The target is an ABM domain-containing protein from Bacilli, and the binder is a nanobody. The surface to be recognised poses a mixed chemical problem. Its helices present acidic residues (Glu61, Glu65) close to basic ones (Lys62, Lys69, Arg72), while Phe6, Leu66, Phe82, Leu90 and Val95 offer greasy patches nearby. A binder must satisfy charge and bury hydrophobic surface at once.

Target sequence: MIRVDFLYKVKTSDLPQMMKKFEESIQAEFQSTPSNVKIEMAFYKENETTLISLNIYYNSEKDYELRTKFERSQQGWLNIWFKENDIFELVSQNVFFVQ

Starting nanobody: QVQLQESGGGLVQAGGSLRLSCTASGRTSSIFDMGWFRQAPGKEREFVATVTRSGAITDYADSVKGRFTISRDNAKNTVYLQMNSLKPEDTAVYYCAAQRFYGRSLRDNVDYWGQGTQVTVSS

Folding the sequences together gives this model.
């Protein structure tokens, strides 16, 4: 089992638009097998900026890679996450092996 | 900071084989996809092959499919390109490439480049 940790940074004023991206990402057209096991999201909110911690569990790194390839094959996914000069910064992404 | 170092380039006759290696050093835990690009004299750098961090998913340029094989040994932080049935048009400087942040694909987003290694295929 692995956990993929994403740390995002957005302007606090853009948080509603960022939350809309996450909402759109869970639509049925982006779901596939192998699926993720669990998703956890947490926030650290300041005056100007908000950090968003997103942790996604997969049974294996291969499952994560297959799921990600499926998502990126779709123009709708690219329109949500791969716009030039978008509202967020992906500060870090790390893969952890869960004991 | 990640550094990529290629090795294994050289001169080989057409129909021959060569194996390139690329070793990553530094914060290698942040590396996801690794791969190879090449640049022939007077041409733009072009994609050759990519492999995911687990090694499970590979992709190749059409011009090298069936002749080249990419593989990865994470214990050694090394990616390999096995080049078989080499042709004069494979002559180029070959660059190791790596992606740190999750992008569309290695073809579209390279975060780290190696210095390159020369491969020359004679007729």
């Amino acid at each position: 089992m692995i956990r993929v940790d994403f740390l995002y940074k957005v302007k606090t004023s853009d948080l509603p638009q960022m939350m809309k991206k996450f909402e759109e990402s869970i639509q049925a057209e982006f779901q596939s097998t192998p699926s993720n096991v669990k998703i956890e999201m947490a926030f650290y909110k300041e005056n100007e900026t908000t950090l968003i911690s997103l942790n996604i569990y997969y049974n294996s790194e291969k499952d994560y890679e297959l799921r990600t390839k499926f998502e990126r094959s779709q123009q709708g996914w690219l329109n949500i996450w791969f716009k030039e000069n978008d509202i967020f910064e992906l500060v870090s992404q790390n893969v952890f092996f869960v004991q | 900071q990640v550094q990529l170092q290629e090795s294994g380039g050289g001169l080989v006759q057409a129909g021959g084989s060569l194996r390139l290696s690329c070793t990553a050093s530094g914060r290698t835990s942040s590396i996801f996809d690794m791969g190879w690009f090449r640049q022939a004299p007077g041409k733009e750098r072009e994609f050759v092959a990519t492999v995911t961090r687990s090694g499970a998913i590979t992709d190749y340029a059409d011009s090298v499919k069936g002749r080249f094989t990419i593989s990865r040994d994470n214990a050694k932080n090394t990616v390999y390109l096995q080049m078989n049935s080499l042709k004069p048009e494979d002559t180029a400087v070959y660059y190791c490439a790596a992606q740190r942040f999750y992008g569309r694909s290695l073809r579209d987003n390279v975060d780290y480049w190696g210095q390159g290694t020369q491969v020359t295929v004679s007729s």

Binder residues are numbered sequentially along the chain shown. Structures and outcomes alike are computed, not measured: a structure prediction model scores each interface, and the effect on binding is read from that score. Each trial modifies the incumbent, the best design so far, and a replacement is carried forward only if the design containing it is predicted to be better.

In the starting model, the second binding loop (CDR2, around residues 52 to 57) lies against the helix bearing Glu61 and Glu65. The first loop (CDR1) contributes Phe32, and the third (CDR3) reaches Arg72, Phe82 and Leu90.

## Trial 1: F32K and I57M

Phe32, in CDR1, packs against the target's Gln93 and Val95. Ile57, in CDR2, packs against Glu65, Leu66 and Lys69. The replacements put a charged lysine at the first position and a flexible methionine at the second.

With F32K and I57M, the binder is expected to bind less tightly, and the incumbent stands. The model settles on no reliable pose, so new contacts cannot be described. Exchanging an aromatic ring for a charged chain beside Val95 is a likely cost, though the pair leaves the two effects unseparated.

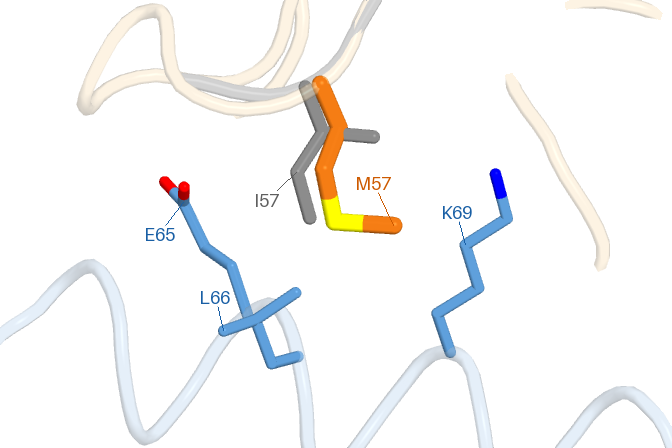
Close-up of I57M near the target's Glu65, Leu66 and Lys69, with the old side chain gray, the new one orange and the target's residues blue. Throughout, dashed lines are the polar contacts of just the one model drawn; the description keeps to bonds found in a majority of the models.

## Trial 2: F32V, S54Q and S105Y

This trial returns to Phe32 with a smaller hydrophobic residue, valine. It also alters Ser54 in CDR2, which packs on Glu61 and hydrogen-bonds to Glu65 through both backbone and side chain, and Ser105 in CDR3, which only grazes Arg72.

If F32V, S54Q and S105Y are introduced together, the predicted verdict for binding is impairment, so none is kept. The interface is not resolved with confidence. Valine is hydrophobic but lacks the breadth of an aromatic ring, which may weaken the contact with Gln93 and Val95; the other two replacements could equally contribute.

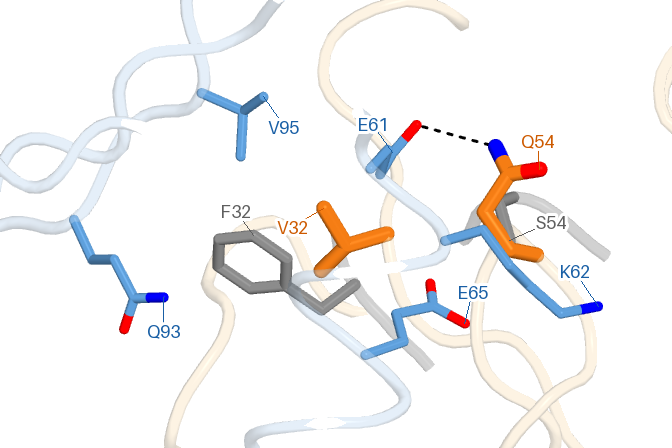
Close-up of S54Q and F32V, with the target's Glu61, Lys62, Glu65, Gln93 and Val95.

## Trial 3: T52V and S54T

Thr52 packs on Glu65 and hydrogen-bonds to it through its side chain. T52V keeps a similar size but removes the hydroxyl. S54T keeps a hydroxyl at the neighbouring contact with Glu61 and Glu65 but adds a methyl group.

In the presence of T52V and S54T, predicted binding to the target appears diminished, and the incumbent is unchanged. No dependable pose emerges for the variant. Valine cannot replace the side-chain hydrogen bond to Glu65, which probably matters beside an acidic residue, but the share due to S54T is unknown.

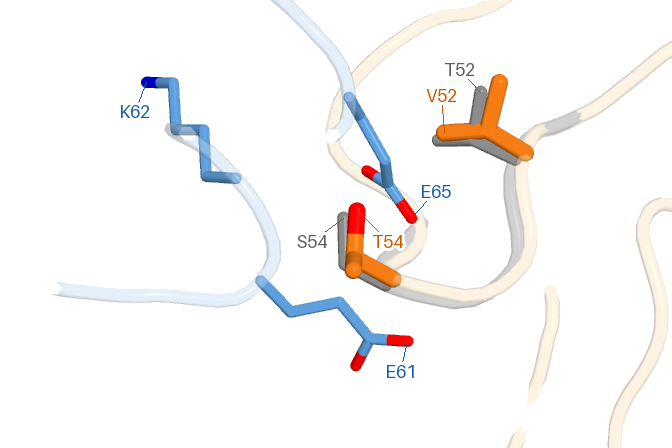
Close-up of S54T and T52V laid onto the earlier design's pose, with the target's Glu61, Lys62 and Glu65.

## Trial 4: R53H, I57W and G103V

Arg53 forms a salt bridge with Glu61 and a backbone hydrogen bond to Glu65. Ile57 packs on Glu65, Leu66 and Lys69, and Gly103 in CDR3 hydrogen-bonds to Arg72 through its backbone. The replacements are histidine, the much larger tryptophan, and valine.

Scoring R53H, I57W and G103V suggests poorer binding to the target, and all three are set aside. The model cannot place the variant convincingly. Histidine is less reliably charged than arginine and may hold Glu61 less well, but the bulk added at the other two positions is an equally open explanation.

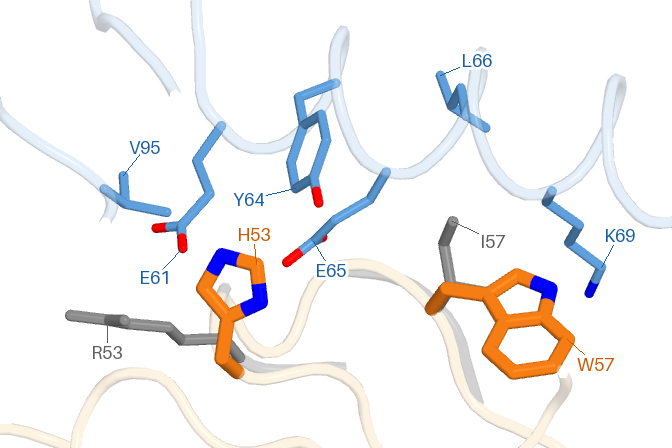
Close-up of R53H and I57W laid onto the earlier design's pose, with the target's Glu61, Tyr64, Glu65, Leu66, Lys69 and Val95.

## Trial 5: T52Y, Y102W and S105K

Thr52 is tried again, now as a large aromatic residue that still carries a hydroxyl. Tyr102 in CDR3, which packs on Thr68 and Gln93, becomes tryptophan. Ser105, barely in contact with Arg72, becomes lysine.

With T52Y, Y102W and S105K, the binder is expected to bind more tightly, and the triple variant becomes the incumbent. Tyr52 packs on Glu65 and Lys69 and hydrogen-bonds to Arg72. Trp102 keeps its packing and adds a backbone hydrogen bond to Gln93, while Lys105 packs on Arg72. Asp33 of the binder also gains a salt bridge with Arg72, and Gln99 a hydrogen bond to it. The larger aromatic surface is a plausible source of the gain, though the trial does not divide credit among the three.

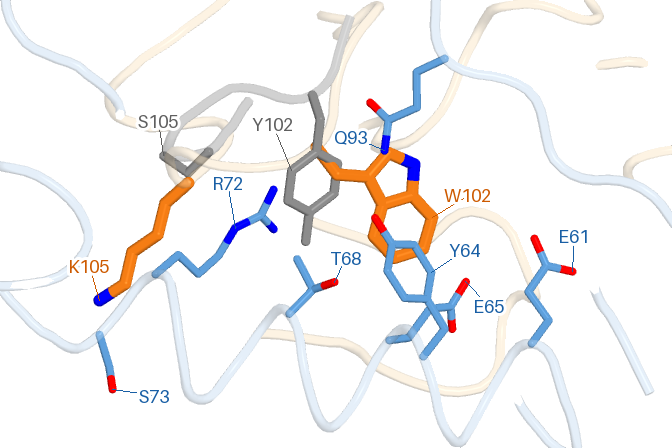
Close-up of Y102W and S105K, with the target's Glu61, Tyr64, Glu65, Thr68, Arg72, Ser73 and Gln93.

## Trial 6: R53K and I57V

In the new incumbent, Arg53 still bridges to Glu61 and hydrogen-bonds to Glu65 through its backbone, and Ile57 packs on Glu65 and Leu66. Both replacements are conservative: lysine keeps the positive charge, and valine is a slightly shorter branched residue.

If R53K and I57V are introduced, the predicted verdict for binding is no change, so the incumbent is retained. Lys53 loses the salt bridge and only brushes Glu65, while Val57 preserves the packing on Glu65 and Leu66. Phe32 shifts from Gln93 towards Tyr64 and Glu65. Similar charge and shape probably explain the tolerance.

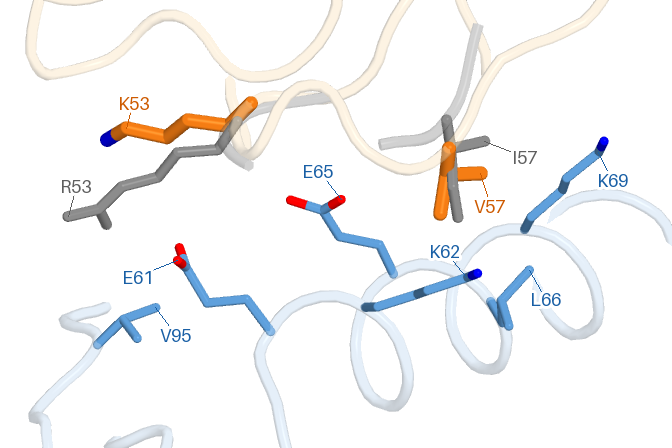
Close-up of I57V and R53K, with the target's Glu61, Lys62, Glu65, Leu66, Lys69 and Val95.

## Trial 7: S54L

Ser54 is changed alone. It packs on Glu61 and hydrogen-bonds to Glu65 through both backbone and side chain; leucine is larger and wholly nonpolar.

In the presence of S54L, predicted binding to the target appears greatly diminished, and Ser54 stays. The model offers no trustworthy pose. Leucine has no hydroxyl with which to keep the side-chain hydrogen bond to Glu65, a plausible cost with the rest of the loop as it stands.

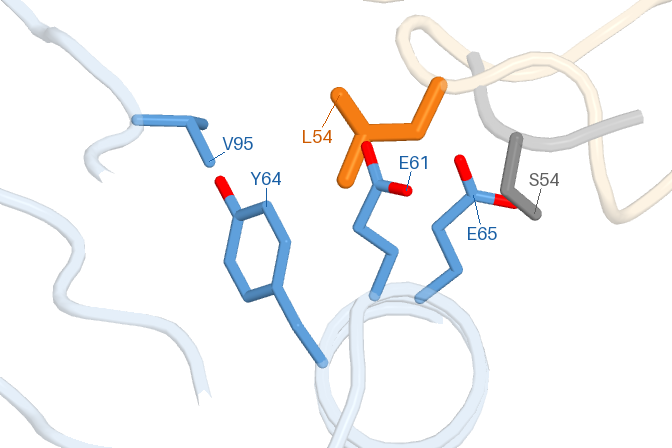
Close-up of S54L, with the target's Glu61, Tyr64, Glu65 and Val95.

## Trial 8: W102Y and R104I

W102Y restores the starting residue at a position where tryptophan packs on Thr68 and Gln93 and hydrogen-bonds to Gln93 through its backbone. R104I exchanges a charged residue that packs on Phe82 for a nonpolar one.

Scoring W102Y and R104I suggests far poorer binding to the target, so Trp102 and Arg104 remain. No firm set of contacts is predicted. The smaller ring at 102 may give up useful surface, but the loss cannot be assigned to either position.

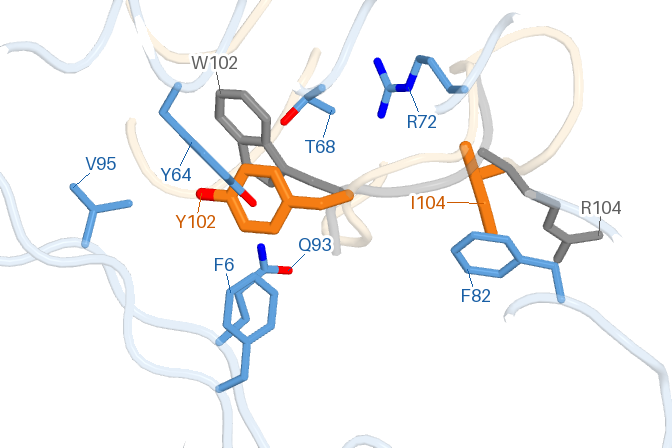
Close-up of W102Y and R104I laid onto the earlier design's pose, with the target's Phe6, Tyr64, Thr68, Arg72, Phe82, Gln93 and Val95.

## Trial 9: Y52R and G103A

Tyr52 packs on Glu65 and Lys69 and hydrogen-bonds to Arg72. Gly103 hydrogen-bonds to Arg72 through its backbone. Arginine and alanine take their places.

With Y52R and G103A, the binder is expected to bind much less tightly, and neither replacement is adopted. The pose is left undetermined. Arginine could attract Glu65, but it also brings positive charge towards Lys69 and Arg72, and that repulsion is a reasonable suspect.

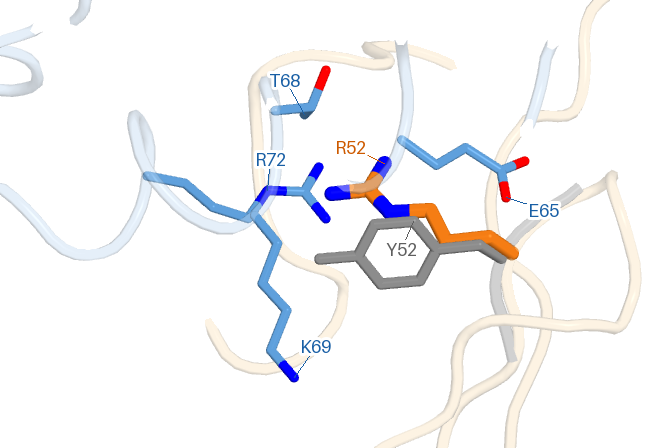
Close-up of Y52R laid onto the earlier design's pose, with the target's Glu65, Thr68, Lys69 and Arg72.

## Trial 10: D33P and Y52F

Asp33, in CDR1, forms a salt bridge with Arg72. D33P removes its charge, while Y52F keeps the aromatic ring of Tyr52 but removes the hydroxyl.

If D33P and Y52F are introduced, the predicted verdict for binding is severe impairment, and the incumbent holds. The model gives no clear view of the altered interface. Both replacements remove polar groups that engage Arg72, which probably leaves that charge less well satisfied.

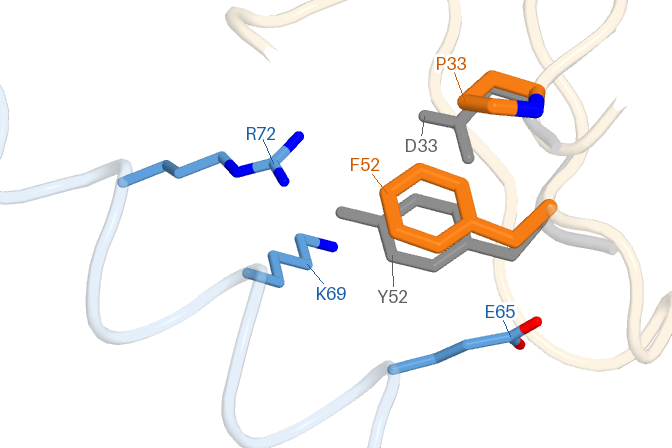
Close-up of Y52F and D33P, with the target's Glu65, Lys69 and Arg72.

## Trial 11: Y52L and R104H

Leucine now replaces Tyr52, with its packing on Glu65 and Lys69 and its hydrogen bond to Arg72. Histidine replaces Arg104, which packs on Phe82.

In the presence of Y52L and R104H, predicted binding to the target appears greatly diminished, so both old residues stay. Again the contacts are too uncertain to describe. Leucine offers neither an aromatic ring nor a hydroxyl, a likely handicap at 52, although R104H may share the blame.

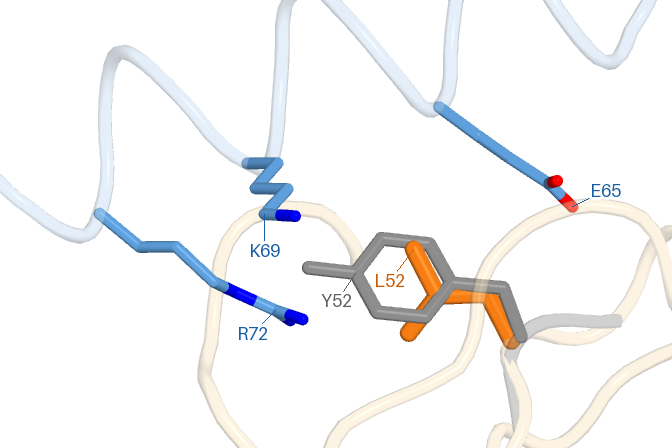
Close-up of Y52L laid onto the earlier design's pose, with the target's Glu65, Lys69 and Arg72.

## Trial 12: R53Q

Arg53 is replaced alone by glutamine, which is polar but neutral. The arginine contributes the salt bridge with Glu61 and a backbone hydrogen bond to Glu65.

Scoring R53Q suggests far poorer binding to the target, and Arg53 is kept. The variant has no well-defined pose. Losing the positive charge opposite Glu61 is the likely cost, an inference consistent with the tolerance of lysine in R53K.

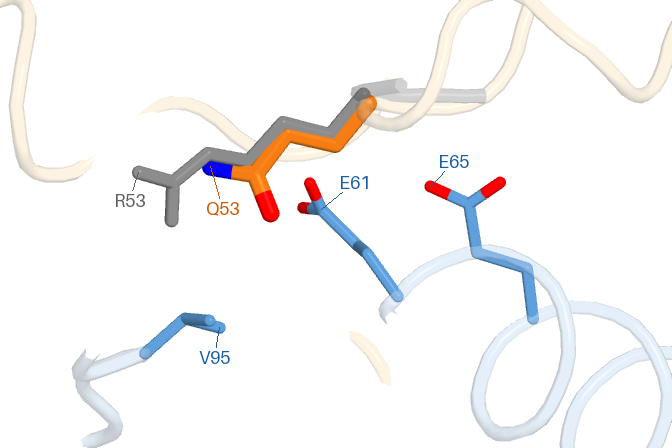
Close-up of R53Q laid onto the earlier design's pose, with the target's Glu61, Glu65 and Val95.

## Trial 13: Y52T, W102Y and R104G

Two of these replacements restore starting residues: threonine at 52, where tyrosine touches Glu65, Lys69 and Arg72, and tyrosine at 102, where tryptophan meets Thr68 and Gln93. The third strips Arg104, which packs on Phe82, to glycine.

With Y52T, W102Y and R104G, the binder is expected to bind much less tightly, and the incumbent is not displaced. No new contact can be read with confidence. All three replacements shrink the side chain, so lost contact surface is a fair inference, without showing which loss weighs most.

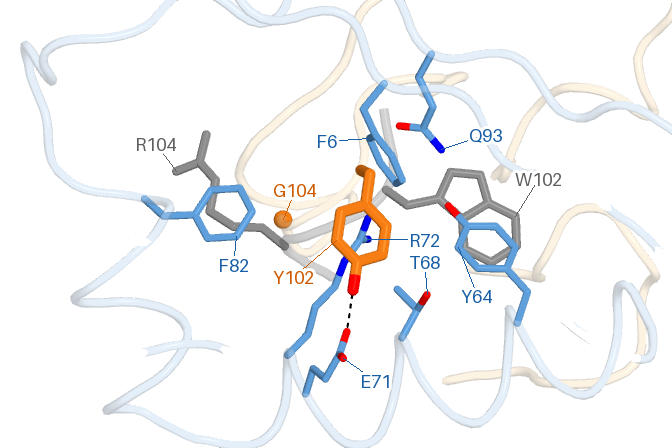
Close-up of W102Y and R104G, with the target's Phe6, Tyr64, Thr68, Glu71, Arg72, Phe82 and Gln93.

## Trial 14: R53Q and S54L

Two replacements already tried singly are now combined. Arg53 bridges to Glu61, and Ser54 packs on Glu61 and hydrogen-bonds to Glu65; they become glutamine and leucine.

If R53Q and S54L are introduced together, the predicted verdict for binding is improvement, and the pair joins the incumbent. Gln53 keeps the backbone hydrogen bond to Glu65 and gains a side-chain one to Gln93. Leu54 packs on Glu61, Tyr64, Glu65 and Val95 and keeps its own backbone hydrogen bond to Glu65. Some CDR3 contacts with Arg72 and Phe82 disappear. New hydrophobic contact at Leu54 may outweigh the lost salt bridge, but the contacts do not explain why each replacement fails alone.

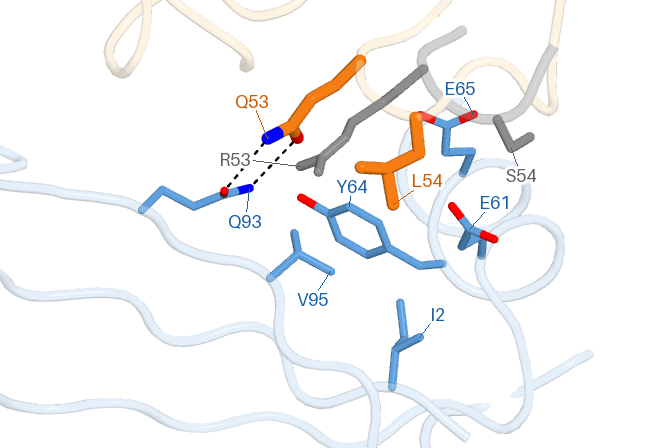
Close-up of S54L and R53Q, with the target's Ile2, Glu61, Tyr64, Glu65, Gln93 and Val95.

## Trial 15: K105S

Lys105, which packs on Arg72, returns to the starting serine.

In the presence of K105S, predicted binding to the target appears greatly enhanced, and serine is carried forward. Ser105 barely reaches Arg72, yet Tyr52 and Gln99 now hydrogen-bond to that residue, and Phe101 packs on Leu90. Trp102 loses its contact with Phe6. Removing one positive charge from beside another probably helps.

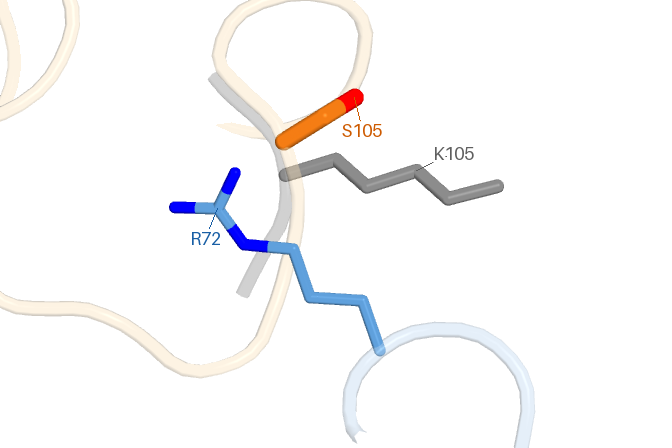
Close-up of K105S, with the target's Arg72.

## Trial 16: D33E and R104G

Asp33 forms a salt bridge with Arg72, while Arg104 makes only marginal contact with Arg72, Gln75 and Leu78. D33E lengthens the acidic side chain; R104G removes the other side chain altogether.

Scoring D33E and R104G suggests far poorer binding to the target, so both are rejected. The whole pose shifts: Glu33 bridges to Lys69 instead, Gly104 hydrogen-bonds to Lys69 through its backbone, and Tyr52 loses its hydrogen bond to Arg72. The longer acid may favour this different arrangement, though R104G could also be responsible.

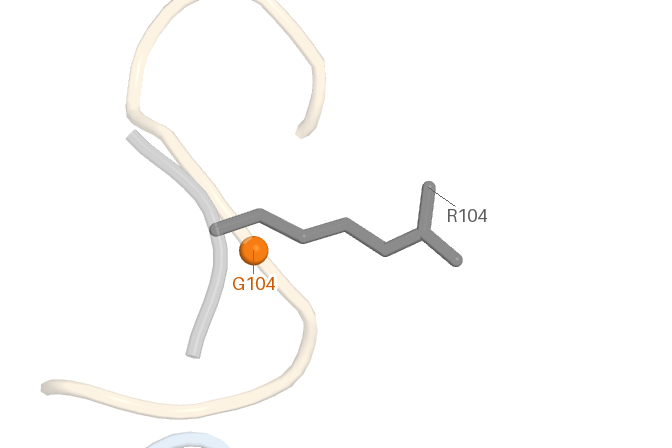
Close-up of R104G with the old binder laid onto the new pose, where no target residue is close enough to be drawn.

## Trial 17: G55A, F101Y and S105E

Gly55 hardly touches Glu65, and Ser105 hardly touches Arg72. Phe101, by contrast, packs on Phe6, Phe82 and Leu90. The replacements add a methyl group, a hydroxyl and a negative charge respectively.

With G55A, F101Y and S105E, the binder is expected to bind much less tightly, and the incumbent remains. Glu105 does form a salt bridge with Arg72, but Tyr101 retains only Phe82. Placing a polar hydroxyl in a greasy environment is a likely penalty, and the new salt bridge evidently does not compensate for the combined losses.

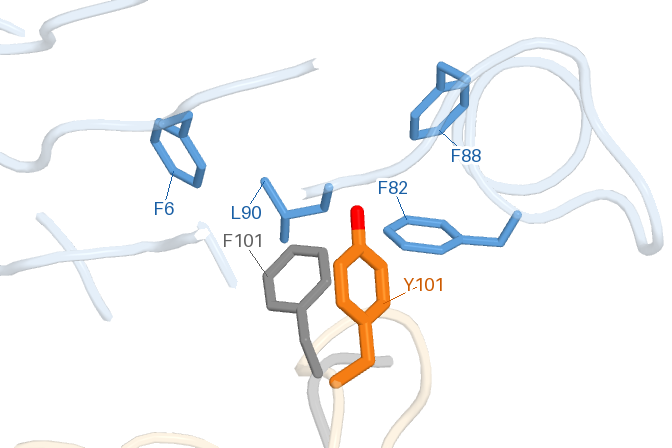
Close-up of F101Y, with the target's Phe6, Phe82, Phe88 and Leu90.

## What this site asks of a binder

The best design overall is the one reached with K105S. It differs from the start by T52Y, R53Q, S54L and Y102W, and is predicted to bind far better.

Final nanobody: QVQLQESGGGLVQAGGSLRLSCTASGRTSSIFDMGWFRQAPGKEREFVATVYQLGAITDYADSVKGRFTISRDNAKNTVYLQMNSLKPEDTAVYYCAAQRFWGRSLRDNVDYWGQGTQVTVSS

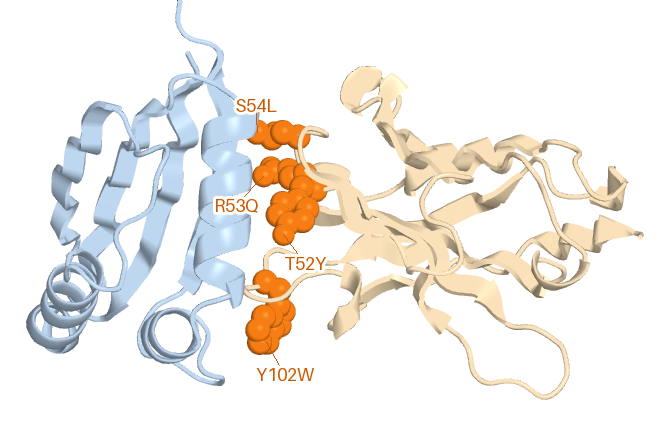
The whole final complex, with the target pale blue, the binder pale orange and the side chains that differ from the start shown as orange spheres.

The predictions favor a large aromatic residue with a hydroxyl at 52, where tyrosine meets Glu65, Thr68, Lys69 and Arg72. Every other residue tried there falls short, though always alongside another replacement. Positions 53 and 54 are best treated as a pair: glutamine and leucine help together but fail separately, so neither is a safe change by itself.

Aromatic residues also suit the hydrophobic patches. Phe101 serves Phe6, Phe82 and Leu90, Trp102 packs on Phe82, and Phe32 packs on Gln93; the alternatives tried at these positions do worse, but only in combinations. At 57, a branched aliphatic residue suits Glu65 and Leu66: valine is tolerated, whereas methionine and tryptophan appear only in weaker combinations.

Arg72 favors an acidic partner at 33, with aspartate the better supported choice, and hydrogen bonds from Tyr52 and Gln99. Position 105 favors a small serine. Lysine there is clearly worse in the direct comparison, and glutamate's salt bridge does not rescue its trio. Gly103 and Arg104 are best left alone, although their individual importance is unresolved. Above all, the predictions advise against adding positive charge near Arg72, and against trusting one new contact to pay for disruption elsewhere.